Nanobody mutations against a Burkholderiales DUF4242 protein

The nanobody covered a patch of the Burkholderiales DUF4242 domain-containing protein where two loops lay beside a helix. The surface mixed nonpolar side chains and exposed backbone with polar and charged groups. All structures and binding outcomes here were computed, not measured.

Target sequence: MAQQRFVIEREIPGASQMSAEQLRDASRKSNAVLKSMGTDIQWVQSYVAGDKIYCVYNATSESLIREHAQKSGFPANRITPVAAMLDPTTAFNSK

Starting nanobody: QVQLQESGGGLVQAGGSLRLSCAASGGDSSIYTWGWFRQAPGKEREFVAASFWVGNRTYYADSVRGRFTISRDNAKNTVYLEMNSLKPEDTAVYYCAASDNIVVKAPPPESYDFWGQGTQVTVSS

This is the structural model for those sequences.
Amino acid sequence: MAQQRFVIEREIPGASQMSAEQLRDASRKSNAVLKSMGTDIQWVQSYVAGDKIYCVYNATSESLIREHAQKSGFPANRITPVAAMLDPTTAFNSK
Amino acid sequence: QVQLQESGGGLVQAGGSLRLSCAASGGDSSIYTWGWFRQAPGKEREFVAASFWVGNRTYYADSVRGRFTISRDNAKNTVYLEMNSLKPEDTAVYYCAASDNIVVKAPPPESYDFWGQGTQVTVSS
């Protein structure tokens, strides 16, 4: 099945006060869970902002995103399929 | 399976201090959230304190705020409850609780997946 990109919003009180060590530990946990889940799900990038972590994942299904969340102990409060990606070069894309 | 074991309970005179410990063993889960609860005879189990992994945040029941301190040692997979200025009404069985979720509602006992067997604390007049 084709992979889809998702944005996951995780509501985590105090997220922006996580130390560098806590961020490393969270990343290690996520990587360990992903290794156990195989190649149908990949972590792309995350942004820690306010009391949230916004995560970008590729996966073949939303259920894999929920499985990763359950196994890692991190919430997945909202999972949204990405319709499009834009950056400054999009203005110059040919059709 | 994660197993929790409390220690440090006992008999102490009013105004005294005790330190409870709870160690987690077994299982593959990371413990992110710790809680302490207590239950006196004939009463419902009540929330005492919680320690959250994110930001090292803590939360206390009003009846113990300022007298009890929760702390944790993540390397030892252990939580502590330092109890000072103890009163006879603090007499109870104290239970350690834990969750592998980093966000939980702290007072409800149903938020915690793992429980210890309890340790008796008795505060005499």

Numbering was sequential along each chain, with no antibody scheme. In the starting model, binder CDR2 residues W53 and V54 together covered target I12, G14, M18, Q22, D25 and A26, while CDR3 residues I102 and V103 covered target I12, P13, F74 and P75. Each design was built from and compared with the best so far, called the baseline. All mutations were in the binder.

The first design was G55A in CDR2, where the glycine backbone hydrogen-bonded to target Q22. Provided G55A was present, the binder's hold was predicted to tighten. Alanine kept that bond and rested against target Q17, while binder R57 gained contact with target P13. The methyl group probably added packing and may have steadied the loop. This became the baseline.

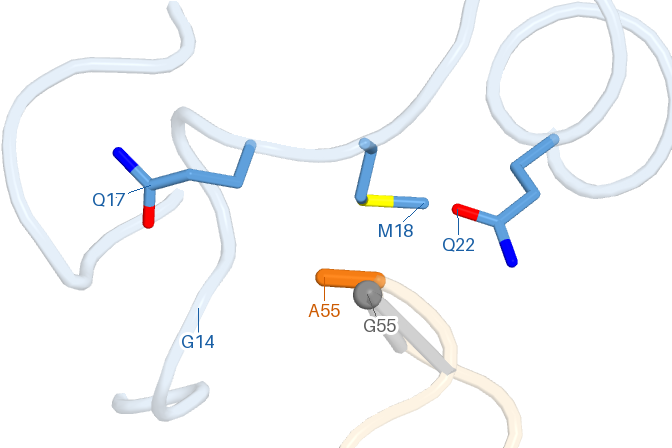
G55A near target G14, Q17, M18 and Q22, with the old residue gray, the new orange and the target's residues blue. The close-ups each come from a single predicted structure, whose polar contacts are dashed; only those that persist from model to model count as bonds in the text.

Y32Q replaced a CDR1 tyrosine that only grazed target K29 and S72. When it was applied, binding was expected to weaken sharply. The binder could no longer be placed reliably, suggesting that tyrosine mattered more than its light contacts implied.

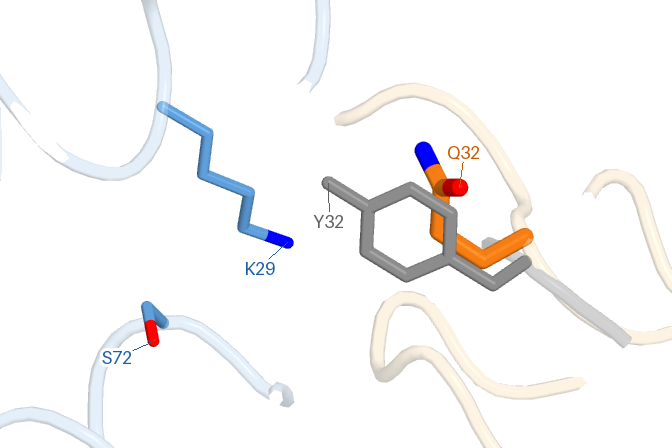
Y32Q beside target K29 and S72.

Y32I exchanged the same tyrosine, near target K29 and S72, for a branched hydrocarbon. This variant's predicted grip was looser than before. Isoleucine found no consistent target contact, although neighboring binder I31 now leaned on target D25 and K29. Hydrophobicity alone apparently could not replace tyrosine.

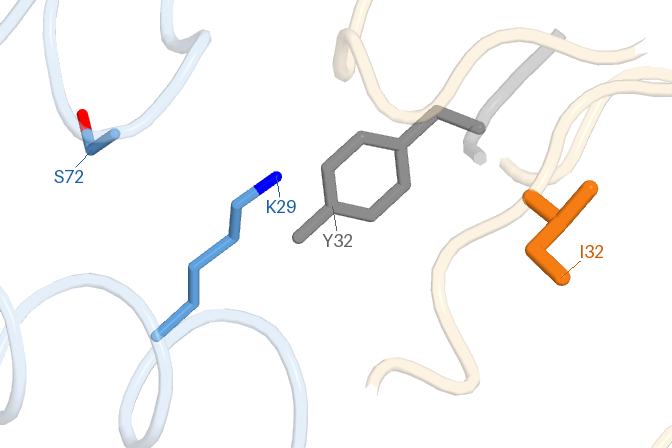
Y32I with target K29 and S72.

Y32K put a flexible, positive side chain in place of the ring that skimmed target K29 and S72. With lysine swapped in, the nanobody ended up a weaker binder in the prediction. Lysine made no lasting contact, though binder W53 gained packing against target D25. Repulsion from target K29 was possible, but loss of tyrosine better explained why neutral replacements also suffered.

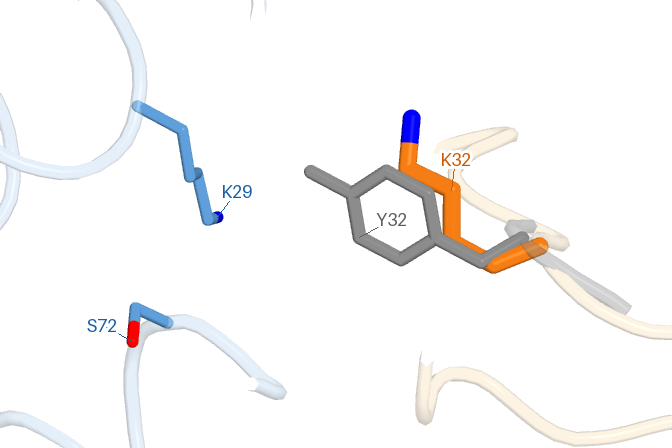
Y32K near target K29 and S72.

D100F/I102M changed CDR3. Binder D100 had brushed target G73, while I102 lay against target I12, F74 and P75 and shared a backbone-to-backbone hydrogen bond with G73. Provided both mutations were present, the modelled hold tightened, and the pair joined the baseline. F100 still only brushed target G73, and M102 retained just the backbone bond and the packing on target F74. Binder W53 and A55 gained packing on target D25 and G14, respectively. CDR2 may have seated better, but neither mutation could be credited alone.

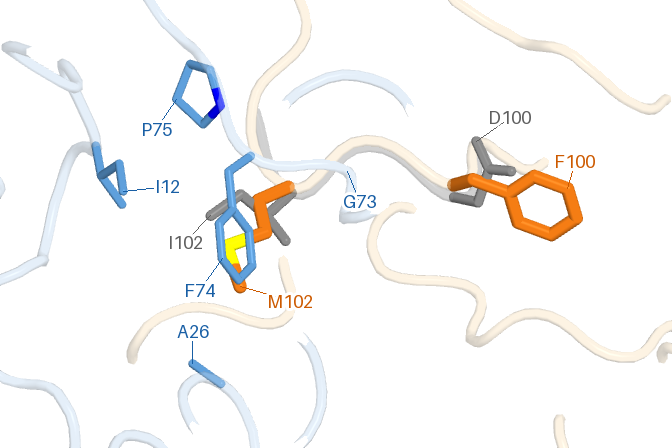
D100F/I102M among target I12, A26, G73, F74 and P75.

N56Y/V103P altered an asparagine at the edge of target Q22 and a valine nestled against target I12, P13 and P75. When the pair was applied, predicted binding fell steeply. No dependable bound arrangement emerged. Proline might have distorted CDR3, or tyrosine crowded CDR2, but the effects were not separated.

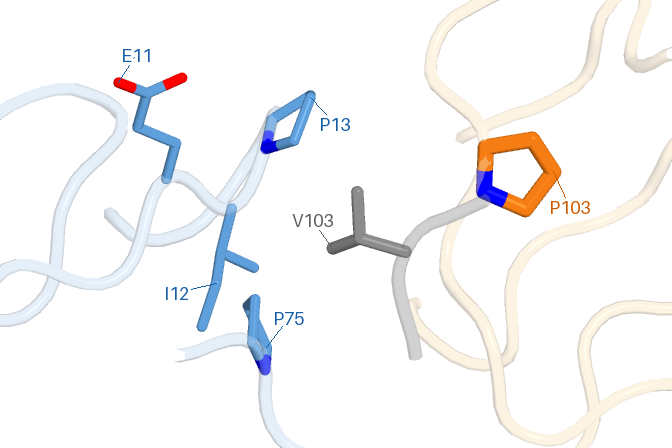
V103P, overlaid on the earlier design's pose, with target E11, I12, P13 and P75.

N56D gave a negative charge to the position that lightly met target Q22. The variant's computed grip was about the same as before. Aspartate made the same glancing contact, consistent with a peripheral site that tolerated a similarly sized residue. The baseline kept asparagine.

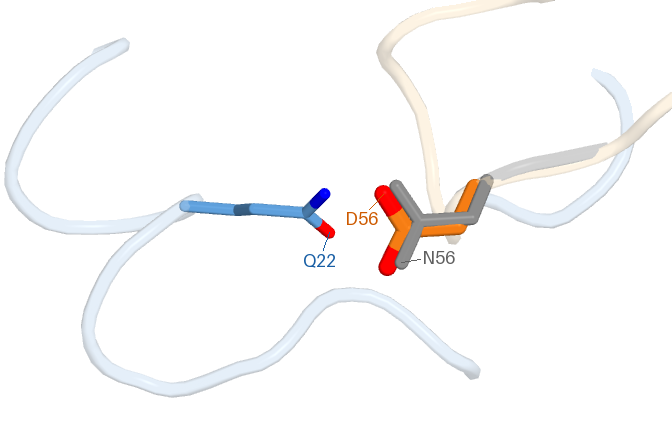
N56D beside target Q22.

Y32F/R57E removed the hydroxyl from the tyrosine, which now grazed target K29, S72 and F74, and reversed the charge of the residue lying on target P13. With these swapped in, the nanobody was predicted to bind far more weakly. Its placement became uncertain, leaving no contacts from which to apportion the loss.

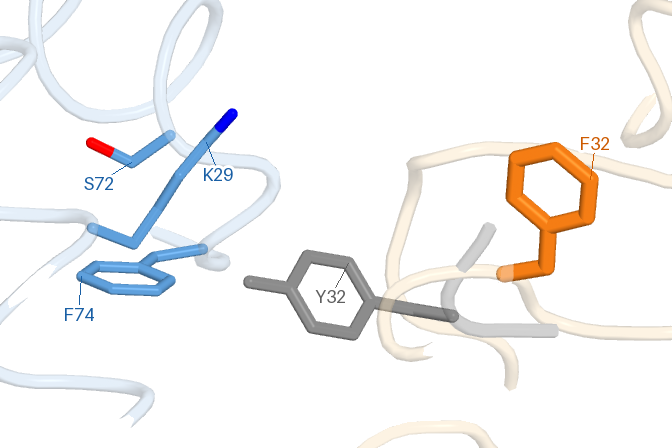
Y32F, superimposed on the earlier design's pose, with target K29, S72 and F74.

A55G took away the methyl group of an alanine that sat against target G14 and Q17 and hydrogen-bonded through its backbone to Q22. With glycine present, the hold was expected to loosen. Only a faint contact with target Q22 remained, although binder S30 gained a hydrogen bond to target K29. The reversal supported the idea that alanine helped seat CDR2.

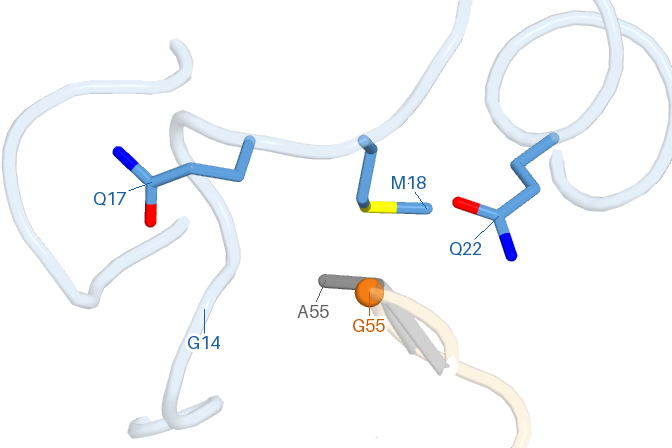
A55G near target G14, Q17, M18 and Q22.

R57K/N101F replaced the arginine resting on target P13 and a CDR3 asparagine that skimmed target G73. When both were applied, modelled binding weakened greatly, and the complex had no trustworthy geometry. Lysine preserved the charge, so the loss of arginine's flat guanidinium group or the added bulk at binder position 101 could have been responsible.

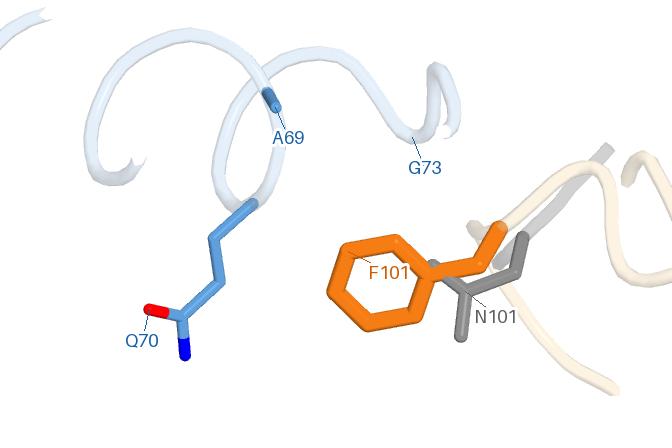
N101F with target A69, Q70 and G73.

Y32F alone deleted just the hydroxyl from the ring bordering target K29, S72 and F74. This variant's predicted grip was far looser than the baseline's, with no reliable placement. The mutation therefore did not need R57E to cause a large loss. The hydroxyl may have helped organize the binding loops, though the sparse target contacts did not explain its importance.

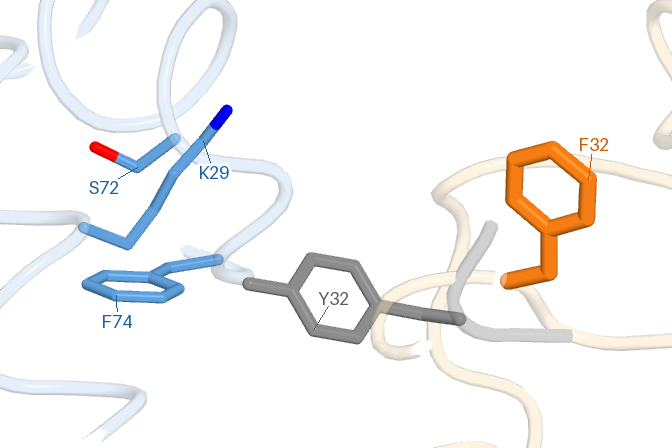
Y32F laid onto the earlier design's pose beside target K29, S72 and F74.

V103I added one carbon to the valine that fitted against target I12, P13 and P75. Swapping it in gave a weaker predicted binder. Isoleucine kept target I12 and P75 but lost P13, suggesting that this nonpolar spot suited the smaller shape.

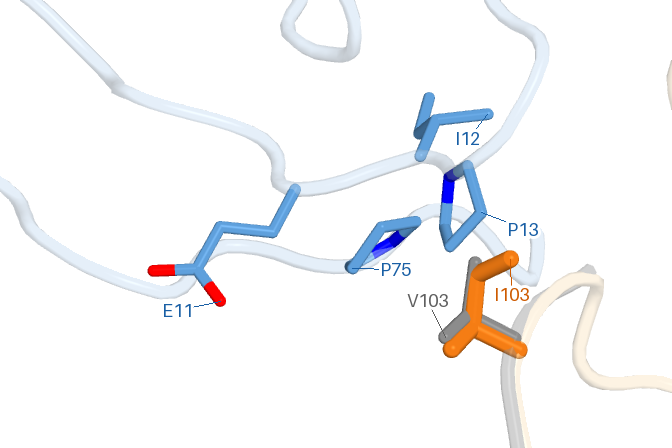
V103I among target E11, I12, P13 and P75.

Y32P/F100W/N101S changed the tyrosine near target K29, S72 and F74, along with two residues that brushed target G73. Provided all three were present, the computed hold loosened drastically. No convincing complex formed. Losing tyrosine was a plausible cause given the single mutations, but the CDR3 changes could have contributed.

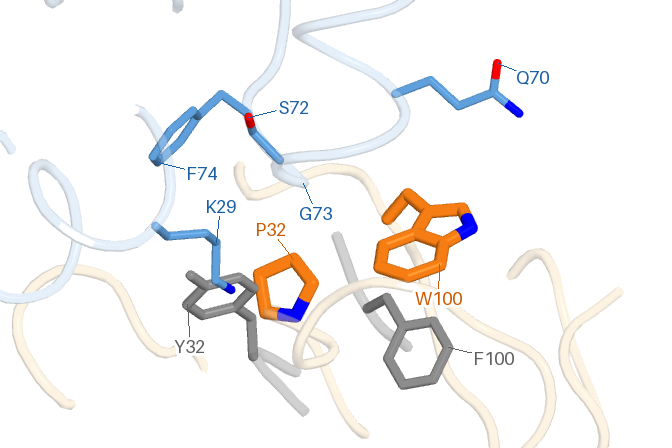
Y32P and F100W with target K29, Q70, S72, G73 and F74.

N56D/F100H/P108V involved residues with little direct contact. Binder N56 grazed target Q22, F100 grazed target G73, and P108 in CDR3 had no regular partner on the target. When these were applied, binding was predicted to strengthen, and all three entered the baseline. D56 stayed near target Q22, H100 lightly met target Q70 and G73, and V108 made no persistent contact. These contacts did not explain the gain. Since N56D alone had been neutral, an effect on CDR3 shape or a combined effect seemed possible.

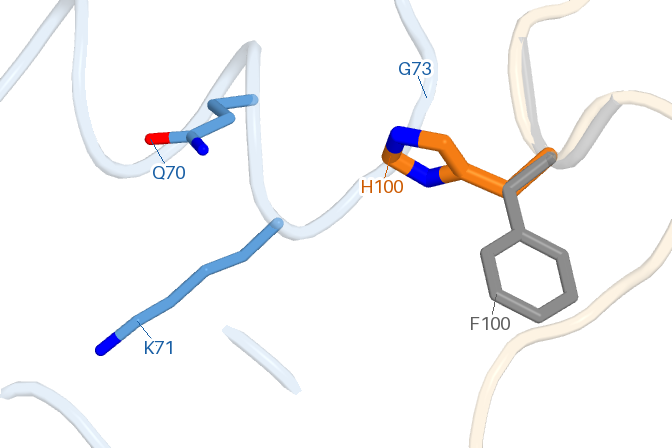
F100H near target Q70, K71 and G73.

A55F/H100R enlarged both the alanine seated against target G14, Q17 and Q22 and the histidine skirting target Q70 and G73. The variant's modelled grip was much looser than before, and its position on the target was unresolved. A phenyl ring may have been too large for the alanine's space, although arginine's part was unknown.

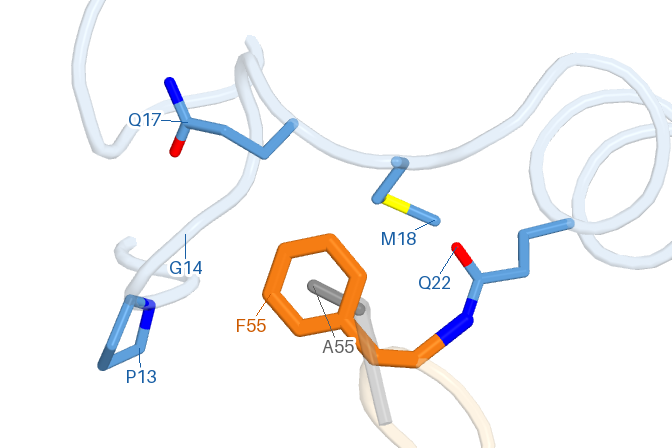
A55F among target P13, G14, Q17, M18 and Q22.

V54R/H100S replaced the valine tucked against target I12, G14 and M18 and the histidine beside target Q70 and G73. With these swapped in, the nanobody was expected to be a far weaker binder. No credible binding mode remained. A long, charged side chain probably suited the valine's nonpolar site poorly, but V54R was not tested alone.

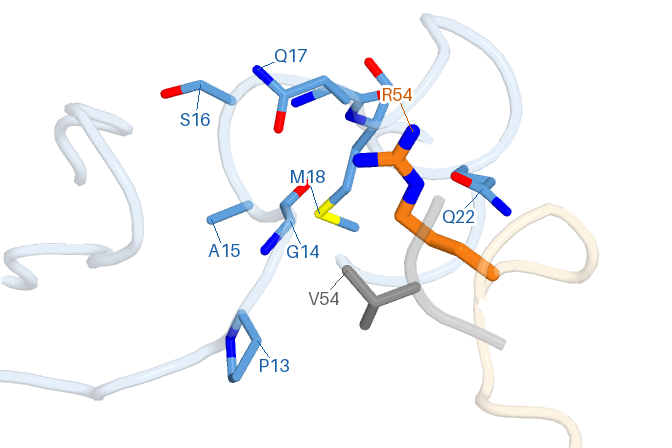
V54R, overlaid on the earlier design's pose, with target P13, G14, Q17, M18 and Q22.

S30K/R57Q/N101T spanned all three CDRs. Binder S30 had hydrogen-bonded to target K29, R57 had rested on target P13, and N101 had skimmed target G73. Provided this trio was present, the predicted hold loosened. K30 only grazed target K29, Q57 hydrogen-bonded to the backbone of target P13, and T101 remained marginal. Binder W53 and A55 lost packing on target A26 and G14, respectively. Facing lysines and a less snug CDR2 might both have contributed.

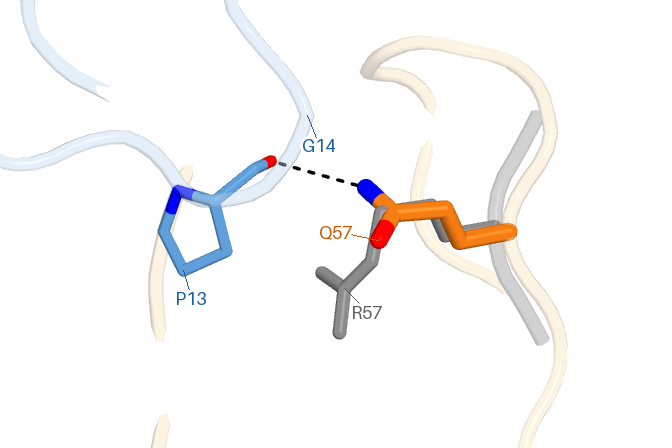
R57Q beside target P13 and G14.

Y32G/D56R/M102I changed the tyrosine bordering target K29, S72 and F74, the aspartate near target Q22, and the methionine engaging target G73 and F74. When they were applied, computed binding weakened severely. G32 had no stable contact, and R56 only brushed target Q22. I102 kept methionine's contacts and recovered target I12 and P75, while binder H100 gained hydrogen bonds to the backbone of target K71 and G73. These additions apparently could not offset the costs, most plausibly the missing tyrosine.

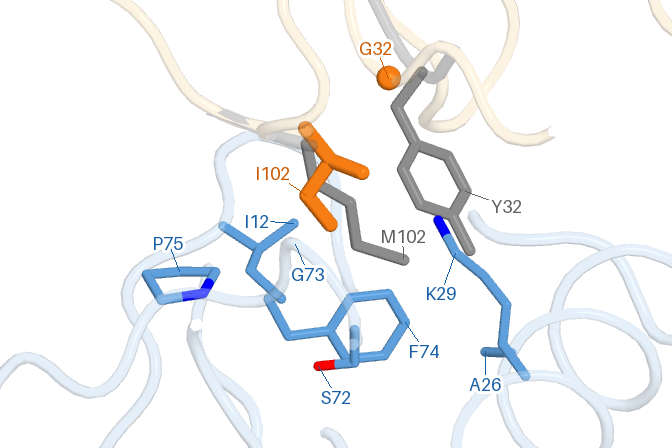
M102I and Y32G with target I12, A26, K29, S72, G73, F74 and P75.

A55N placed an amide where alanine lay against target G14 and Q17 and bonded to Q22. This variant's grip was predicted to be looser than before. Asparagine kept the contacts with target Q17 and Q22 and hydrogen-bonded to the backbone of target G14 and M18. Those bonds may not have repaid the cost of fitting a larger polar group and stripping away its water.

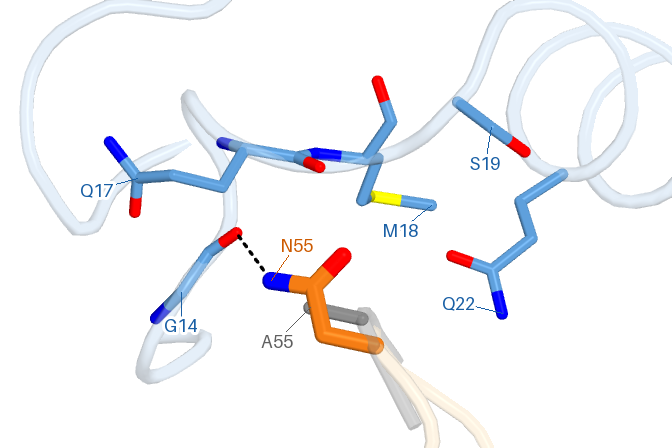
A55N near target G14, Q17, M18, S19 and Q22.

The best design overall carried G55A/N56D/D100H/I102M/P108V relative to the start. It was predicted to bind far better than the starting nanobody, with a confidently modelled interface.

Final nanobody: QVQLQESGGGLVQAGGSLRLSCAASGGDSSIYTWGWFRQAPGKEREFVAASFWVADRTYYADSVRGRFTISRDNAKNTVYLEMNSLKPEDTAVYYCAASHNMVVKAPVPESYDFWGQGTQVTVSS

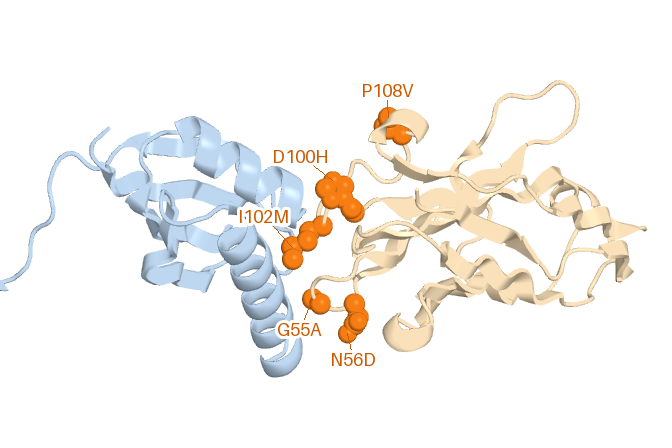
The final complex, with the target pale blue, the binder pale orange and side chains that differ from the start as orange spheres.

For this target, the predictions favored close nonpolar packing supported by backbone hydrogen bonds. In CDR2, that meant aromatic W53 across target M18, Q22, D25 and A26, compact V54 against target I12, G14 and M18, and small A55 against target G14 and Q17, with backbone bonds from W53 and A55 to target Q22. In CDR3, hydrophobic M102 lay on target F74 and paired with the backbone of target G73, while V103 fitted target I12, P13 and P75. Binder R57 on target P13 and a hydrogen bond from binder S30 to target K29 completed the interface. Binder M102, H100 and V108 were favored only as parts of combinations.

The predictions also favored keeping binder Y32, hydroxyl included, despite its slight contact. They disfavored glycine or asparagine at binder position 55 and isoleucine at 103. Less certainly, because other mutations accompanied them, they argued against arginine at 54, phenylalanine at 55, proline at 103 and replacements of binder R57 or N101. Extra contacts or hydrogen bonds alone did not ensure stronger predicted binding.